Interviewer: The target is small ribosomal subunit protein uS8m from Pseudogymnoascus: MSLVNLANVCSHLQNASRARLGLTSVPASNMILSLSLSLQQSGFLRSVTRGGGQPPPVDALSTYVPEPVTQENVASRRLWLGLKYWNNAPVLSQMAMVSKPTKRIYVDATVIAKLVRGRDAGTVRGLRKPGECIFVSTDRGILEARECVERKIGGMLLCRVL

The starting minibinder is: DNRRYFREMPSLLRQIYEARRAGASQEEIDKLIDKLKSLRDYFKRNDPENAGIFEDAIAIAKNPAYLEEMIRIIDQ

Computed backbone of the complex, before any changes:
């Protein structure tokens, strides 16, 4: 179920960016929060902020959400994500799952290193464009592919973002 | 089709922004917001997965500070 929700987030963010929203919301969960923080760290999002059906005040926008999401209220809360634009184009332009609920792709750090250098690994194409990222679910949380290589950690490939 | 309507959303948001800057009445602003609500309702019926994007747009349109921020970001 978490990969289905993540696939919906990928589609939502890609569509919101192409529609030129500056701010959009997704359901809060531990996985979605973790991915959103990793996206922010990689420069795809301006902000990640808790909120409800209304966006938080402009002054309350935050670059970090320190509080862990608990099982208690995760379903009733949303994350408000600030999108970025440069030269009249979205910074986040494409976002797609690599693993699917029916086919999960697990790789070690050696394979991730090949992908980062632009080499294909099996059915997974390497990174080709400047700024393109792959995010990986690891036992240390969701990490960008280059951080996986640096820390020598593998995991499940989640999504590609460009 | 849905692509035409999807492109209409940023145009409406800019119209609301410009109308407020020109001193338009709240009634005039509300008419533009009602067009966003019509798009949301169309997507609720025809493409429910994307209706949330229009809910977010409506929430932004109702908050002048956020709309101003969004326009500034997009014009970067």
């Amino acid at each position: 179920m978490s990969l289905v929700n993540l696939a919906n987030v990928c589609s939502h963010l890609q569509n919101a960016s192409r529609a030129r929203l500056g701010l959009t919301s997704v359901p809060a969960s531990n996985m979605i929060l973790s991915l959103s923080l990793s996206l922010q760290q990689s420069g795809f999002l301006r902000s990640v902020t808790r909120g409800g059906g209304q966006p938080p005040p402009v002054d309350a926008l935050s670059t970090y959400v320190p509080e862990p999401v608990t099982q208690e209220n995760v379903a009733s809360r949303r994350l408000w994500l600030g999108l970025k634009y440069w030269n009249n184009a979205p910074v986040l332009s494409q976002m797609a799952m690599v693993s699917k609920p029916t086919k999960r792709i697990y790789v070690d750090a050696t394979v991730i290193a090949k992908l980062v250098r632009g080499r294909d690994a099996g059915t997974v194409r390497g990174l080709r464009k400047p700024g393109e990222c792959i995010f990986v679910s690891t036992d240390r949380g969701i990490l960008e592919a280059r951080e996986c290589v640096e820390r020598k950690i593998g995991g499940m490939l989640l999504c590609r973002v460009l | 089709d849905n692509r035409r309507y999807f492109r209409e959303m940023p145009s409406l948001l800019r119209q609301i922004y410009e109308a407020r800057r020109a001193g338009a009445s709240q009634e005039e602003i509300d008419k533009l917001i009602d067009k966003l609500k019509s798009l949301r309702d169309y997507f609720k019926r025809n493409d429910p997965e994307n209706a949330g994007i229009f809910e977010d747009a409506i929430a932004i349109a109702k908050n002048p500070a956020y709309l101003e921020e969004m326009i500034r970001i997009i014009d970067q």

Designer: Every structure and binding effect discussed here is computed, not measured.

Interviewer: Do the binder mutations L13->I, D56->Q and Y66->K disrupt association with the target?

Designer: Yes, predicted association suffers, and no reliable pose emerges. In the parent, D56 hydrogen-bonds to target T24 and S25, while Y66 lies against target L23 and the P55 to V58 stretch. Losing either could matter more than changing L13, which only grazes the target.

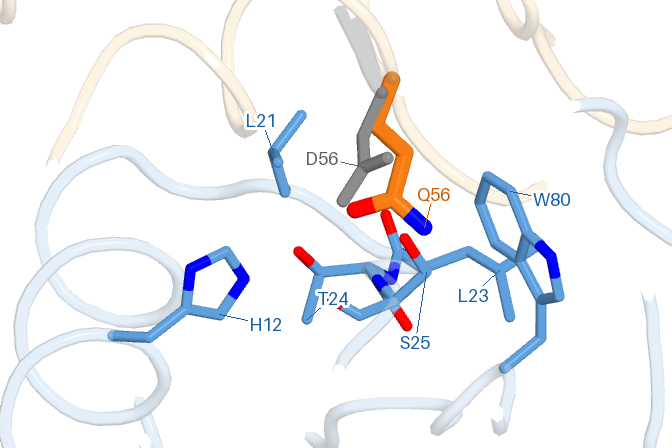
D56->Q is overlaid on the parent's pose near target T24, S25 and W80, with the old side chain gray, the new orange and target residues blue. In every panel, a dashed line is a polar contact in that particular model; the text follows the consensus of the predictions, so the two can differ.

Interviewer: Is R3->D with E49->Q and G52->Q an improvement or a regression?

Designer: A predicted improvement, and the new parent. Binder R3 has no lasting contact, whereas D3 forms a salt bridge with target R18. Q52 reaches target H12 and R78, where glycine offers little, and Q49 only brushes the surface. All three plausibly suit a positively charged site, but their effects can't be separated.

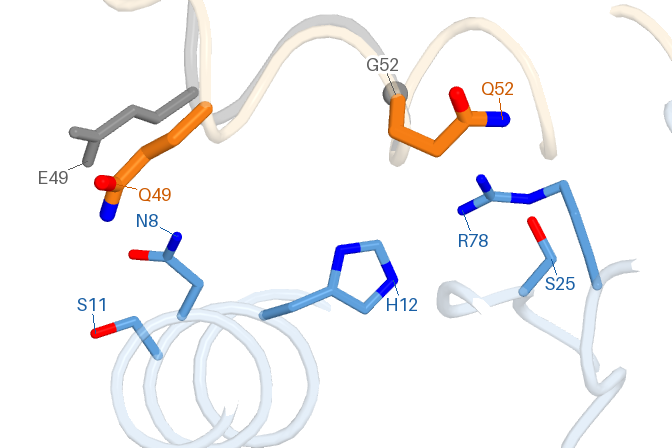
G52->Q and E49->Q are shown with target N8, S11, H12 and R78.

Interviewer: Is binding worse or better with P10->Q?

Designer: Far better in the prediction, so it is kept. Proline rests against target A19 and R20, while glutamine hydrogen-bonds to both backbones. Those bonds probably help, and removing proline may also steady the binder's first helix.

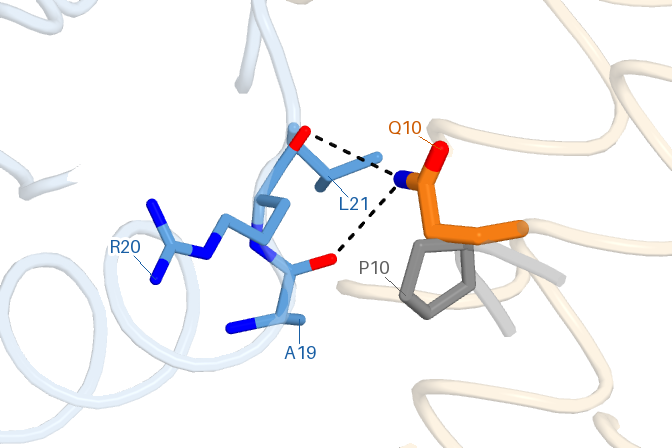
P10->Q is shown with target A19, R20 and L21.

Interviewer: How do D3->R, Q10->P and Q52->G alter the interaction?

Designer: The modelled interaction is greatly diminished. These reversions remove the salt bridge to target R18, the backbone bonds to A19 and R20, and a hydrogen bond from binder Q52 to target S25.

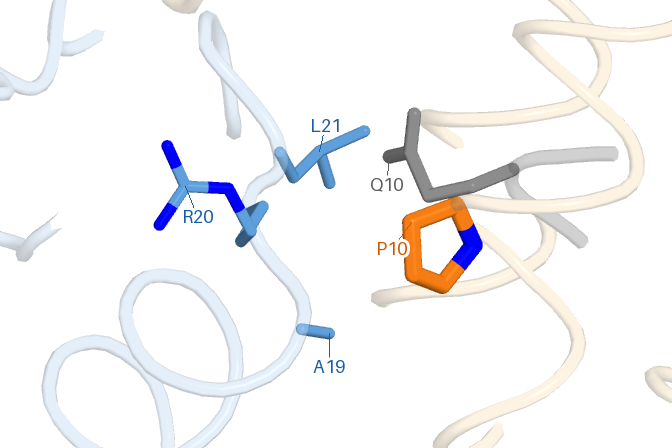
Q10->P is shown with target A19, R20 and L21.

Interviewer: Do D3->R, Q52->K and M70->F disrupt association?

Designer: Yes, severely, by prediction. The bridge to target R18 goes again, and binder K52 puts a positive charge near target R78, suggesting repulsion. Binder residue 70 also trades its contact with target L21 for R20.

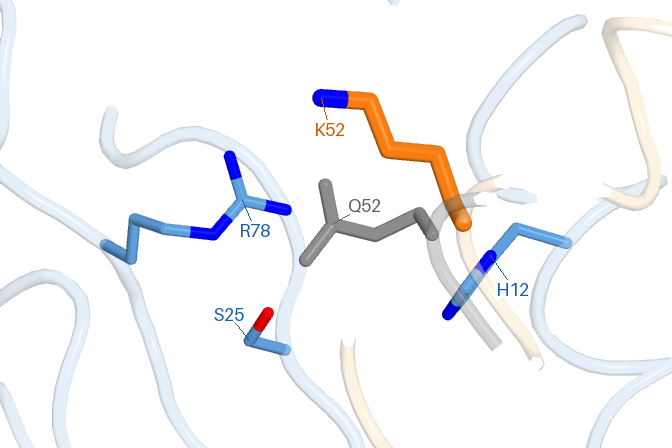
Q52->K is shown with target H12, S25 and R78.

Interviewer: Is Q10->R with A65->E and I74->V a step forward or back?

Designer: A predicted step back. Binder R10 keeps the backbone bond to target A19 but loses the one to R20, and the smaller V74 no longer reaches target Y85. Closer packing of binder E65 against target V58 apparently doesn't compensate.

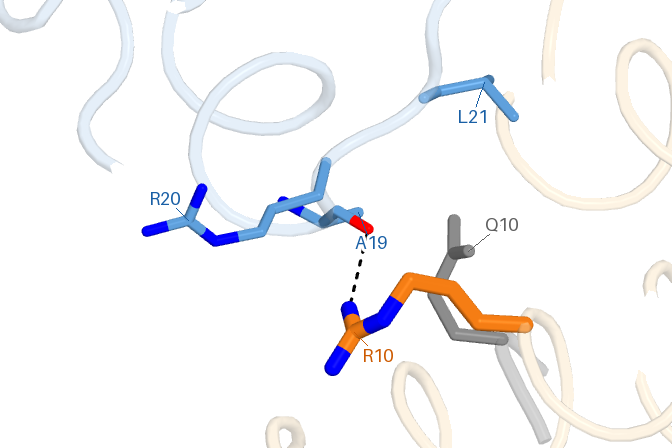
Q10->R is shown with target A19, R20 and L21.

Interviewer: Is binding worse or better with I53->K, I60->F and A65->V?

Designer: Far worse, as computed, with no dependable pose. The parent's I53 nestles against target N15, A16 and L21, and its I60 meets target L23, while A65 hardly participates. Charge or extra bulk may fit those largely nonpolar contacts poorly.

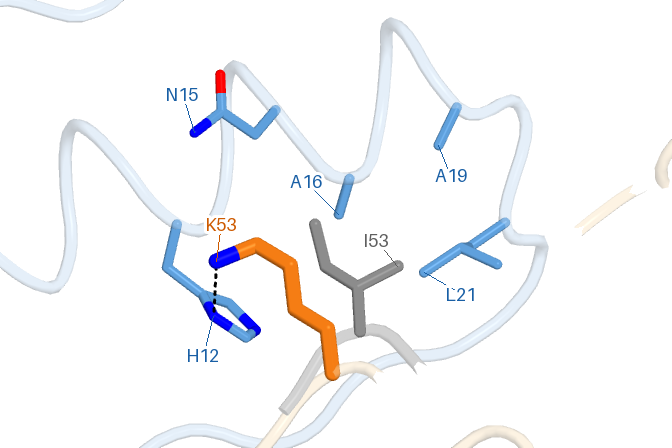
I53->K is shown with target N15, A16 and L21.

Interviewer: What do D3->G, Q10->R and D56->E do to the interaction?

Designer: They sharply weaken it in the model, leaving the pose uncertain. Glycine cannot bridge to target R18. Glutamate keeps aspartate's charge but may be too long for the bonds to target T24 and S25, and binder R10 could add to the cost.

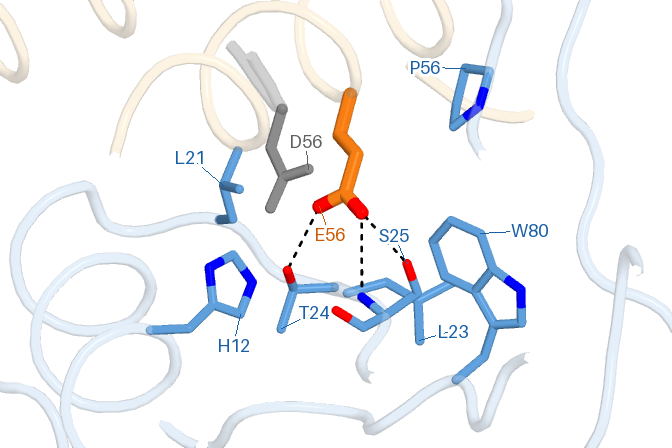
D56->E is shown with target T24, S25 and W80.

Interviewer: Do F6->Y, S38->D and D56->N disrupt association?

Designer: Yes, predicted association falls steeply, with no trustworthy pose. The parent's F6 touches target R18 and A19, and its S38 is off the interface. I suspect binder N56, which resembles aspartate in shape but loses the charge and swaps a hydrogen-bond acceptor for a donor.

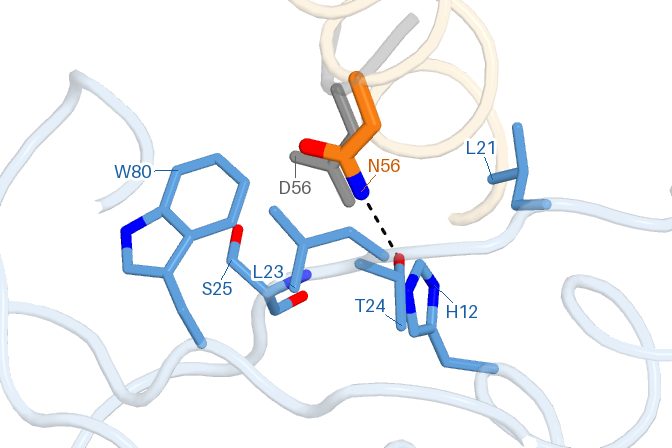
D56->N is shown with target T24, S25 and W80.

Interviewer: Is Q49->N with D56->L and A57->K an improvement or a regression?

Designer: A large predicted regression, again without a settled pose. Leucine's side chain cannot hydrogen-bond to target T24 or S25, and lysine may bring charge near target L21. Binder Q49 has little contact to lose.

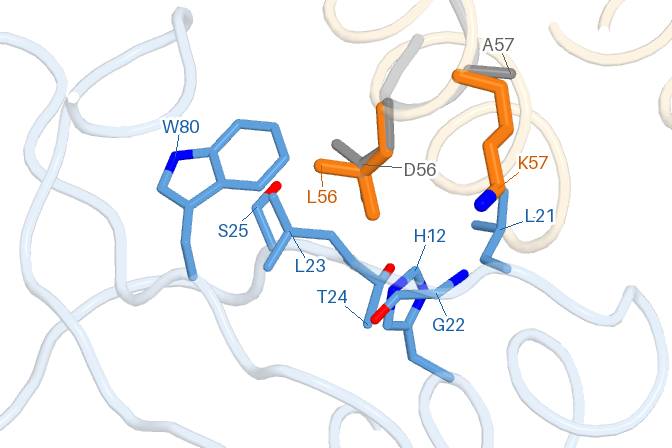
D56->L and A57->K are overlaid on the parent's pose near target L21, T24 and S25.

Interviewer: Is binding worse or better with I53->L, D56->S and A65->M?

Designer: Much worse, the model says. Binder L53 retains isoleucine's contacts and M65 stays peripheral. The short S56 still bonds to target T24 and the S25 backbone, but loses the S25 side chain and W80. Binder Q10 also loses its backbone bonds, so the cause may be shared.

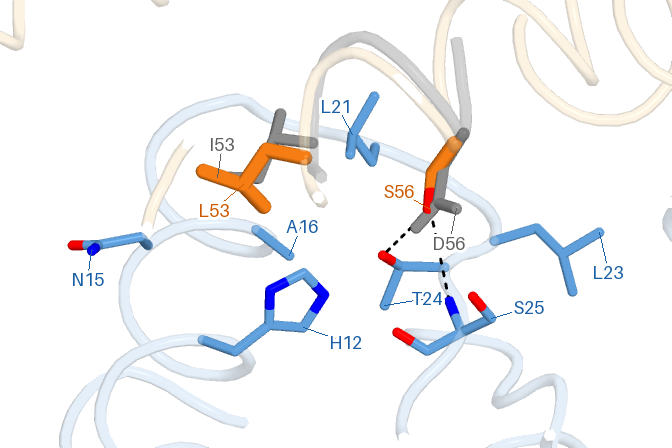
D56->S and I53->L are shown with target N15, L21, T24 and S25.

Interviewer: How do F6->Y, N50->D and M70->Q alter the interaction?

Designer: The predicted interaction is greatly enhanced, and this becomes the parent. Binder Q70 keeps methionine's contact with target L21 and adds hydrogen bonds to the backbone of target R20 and G22. That is the likeliest cause, though it isn't isolated. Binder Y6 still meets target R18 and A19, and D50 still bonds to target N15.

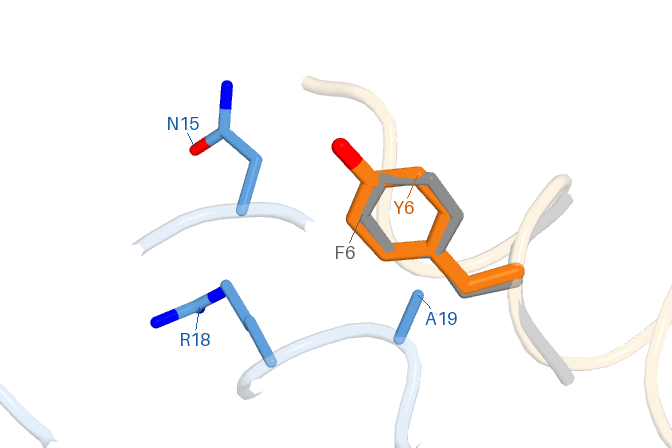
F6->Y is shown with target N15, R18 and A19.

Interviewer: Do A57->S, I60->R and Q70->N disrupt association?

Designer: Yes, heavily in the prediction, and the pose is unresolved. Asparagine may be too short for glutamine's backbone bonds, and arginine replaces a nonpolar partner of target L23. Binder A57 only skims target L21 in the parent.

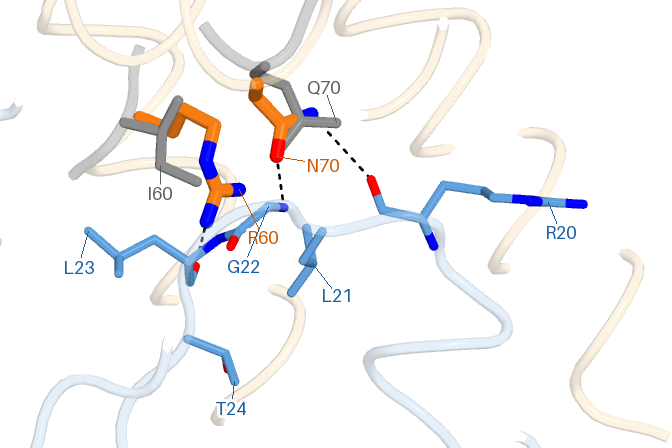
Q70->N and I60->R are shown with target R20, G22 and L23.

Interviewer: Is K31->R an improvement or a regression?

Designer: Neither; predicted binding is on par, and the parent stays. At this spot in the binder's second helix, neither side chain steadily engages the target.

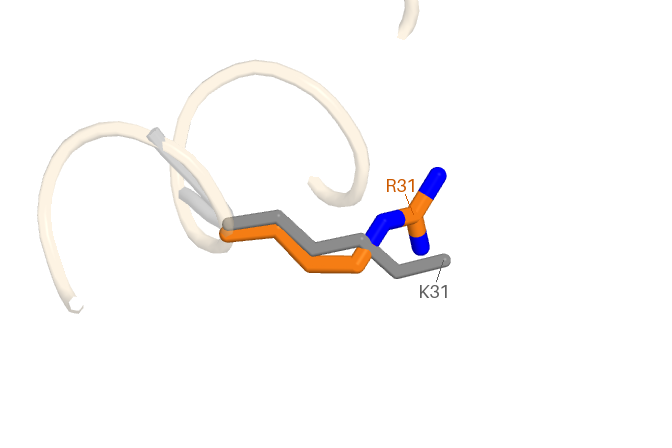
K31->R is shown with no target residue near enough to draw.

Interviewer: Is binding worse or better with S38->D, N63->M and D75->N?

Designer: Neither; computed binding is about unchanged. M63, in a binder loop, gains contact with target P55 to no evident benefit. The other two positions remain off the interface.

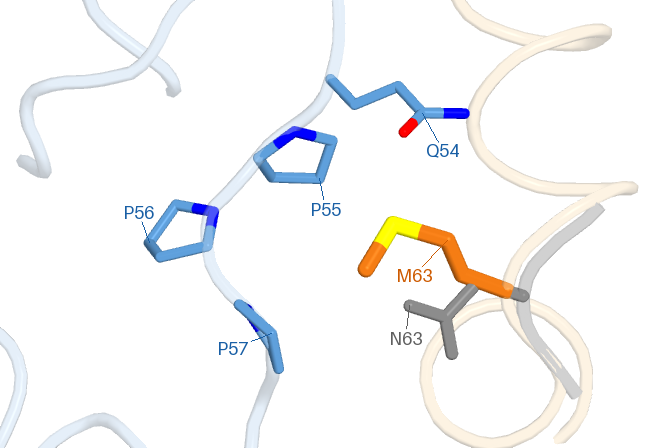
N63->M is shown with target Q54 through P57.

Interviewer: What do S38->D, K62->E and N63->M do to the interaction?

Designer: They leave it essentially unaltered in the model. Binder E62 adds a hydrogen bond to target Q54, M63 touches target P55, and D38 makes no contact. Perhaps such edge contacts gain little over contact with water.

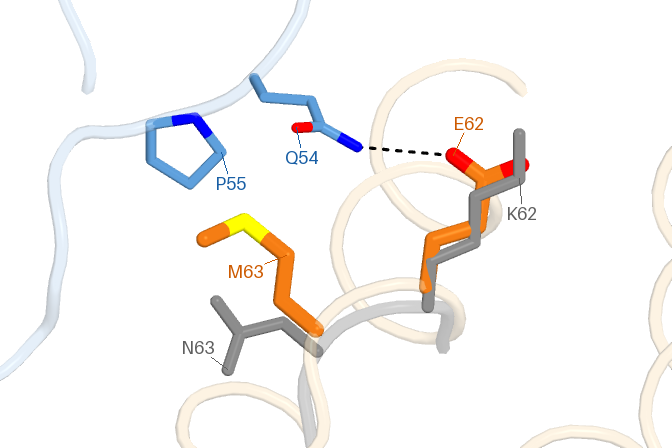
N63->M and K62->E are shown with target Q54 and P55.

Interviewer: Do Q49->K, K62->E and N63->M disrupt association?

Designer: No, predicted association is about the same, so the parent stands. Binder E62 and M63 engage target Q54 and P55, while K49, like glutamine, scarcely reaches the target. The added contacts don't explain the flat result.

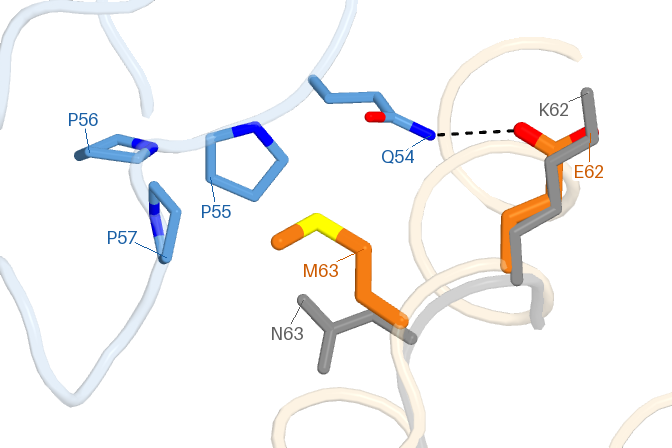
N63->M and K62->E are shown with target Q54 through P57.

Interviewer: Which design comes out best overall?

Designer: The one from round twelve, predicted to bind far better than the start. It carries R3->D, F6->Y, P10->Q, E49->Q, N50->D, G52->Q and M70->Q: DNDRYYREMQSLLRQIYEARRAGASQEEIDKLIDKLKSLRDYFKRNDPQDAQIFEDAIAIAKNPAYLEEQIRIIDQ

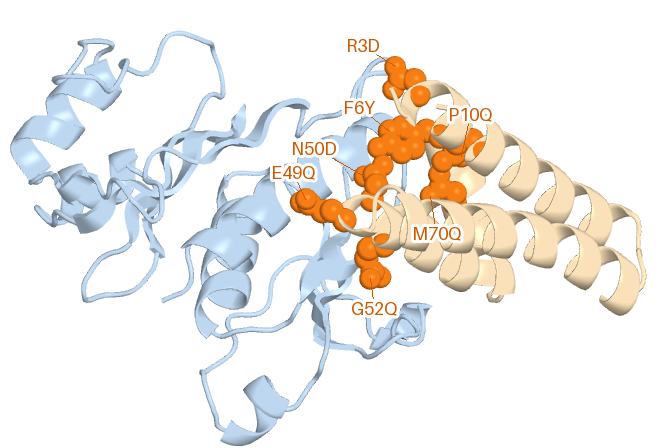
The final complex shows the target in pale blue and the binder in pale orange, with side chains that differ from the start as orange spheres.

Interviewer: What does this target want from a binder?

Designer: The predictions favor hydrogen bonds to the target backbone from A19 to G22, supplied by glutamines at binder positions 10 and 70. Only Q10 has its benefit shown alone. They also favor aspartate at binder position 56, facing target T24, S25 and W80: every replacement fares worse, though always alongside other mutations.

Around these, the favored binder has an acidic D3 for target R18, a neutral Q52 for target H12 and S25, and a polar residue at 50 for target N15. Nonpolar I53 and I60 cover target L21 and L23, while aromatic Y6 and Y66 lie against the target's A19 and its proline-rich stretch, respectively.

The predictions argue against proline at binder position 10, positive charge at 3, 10, 52, 53 or 60, and a shorter side chain at 70, mostly on evidence from combined mutations. Extra contacts from binder positions 62 and 63 bring no predicted gain.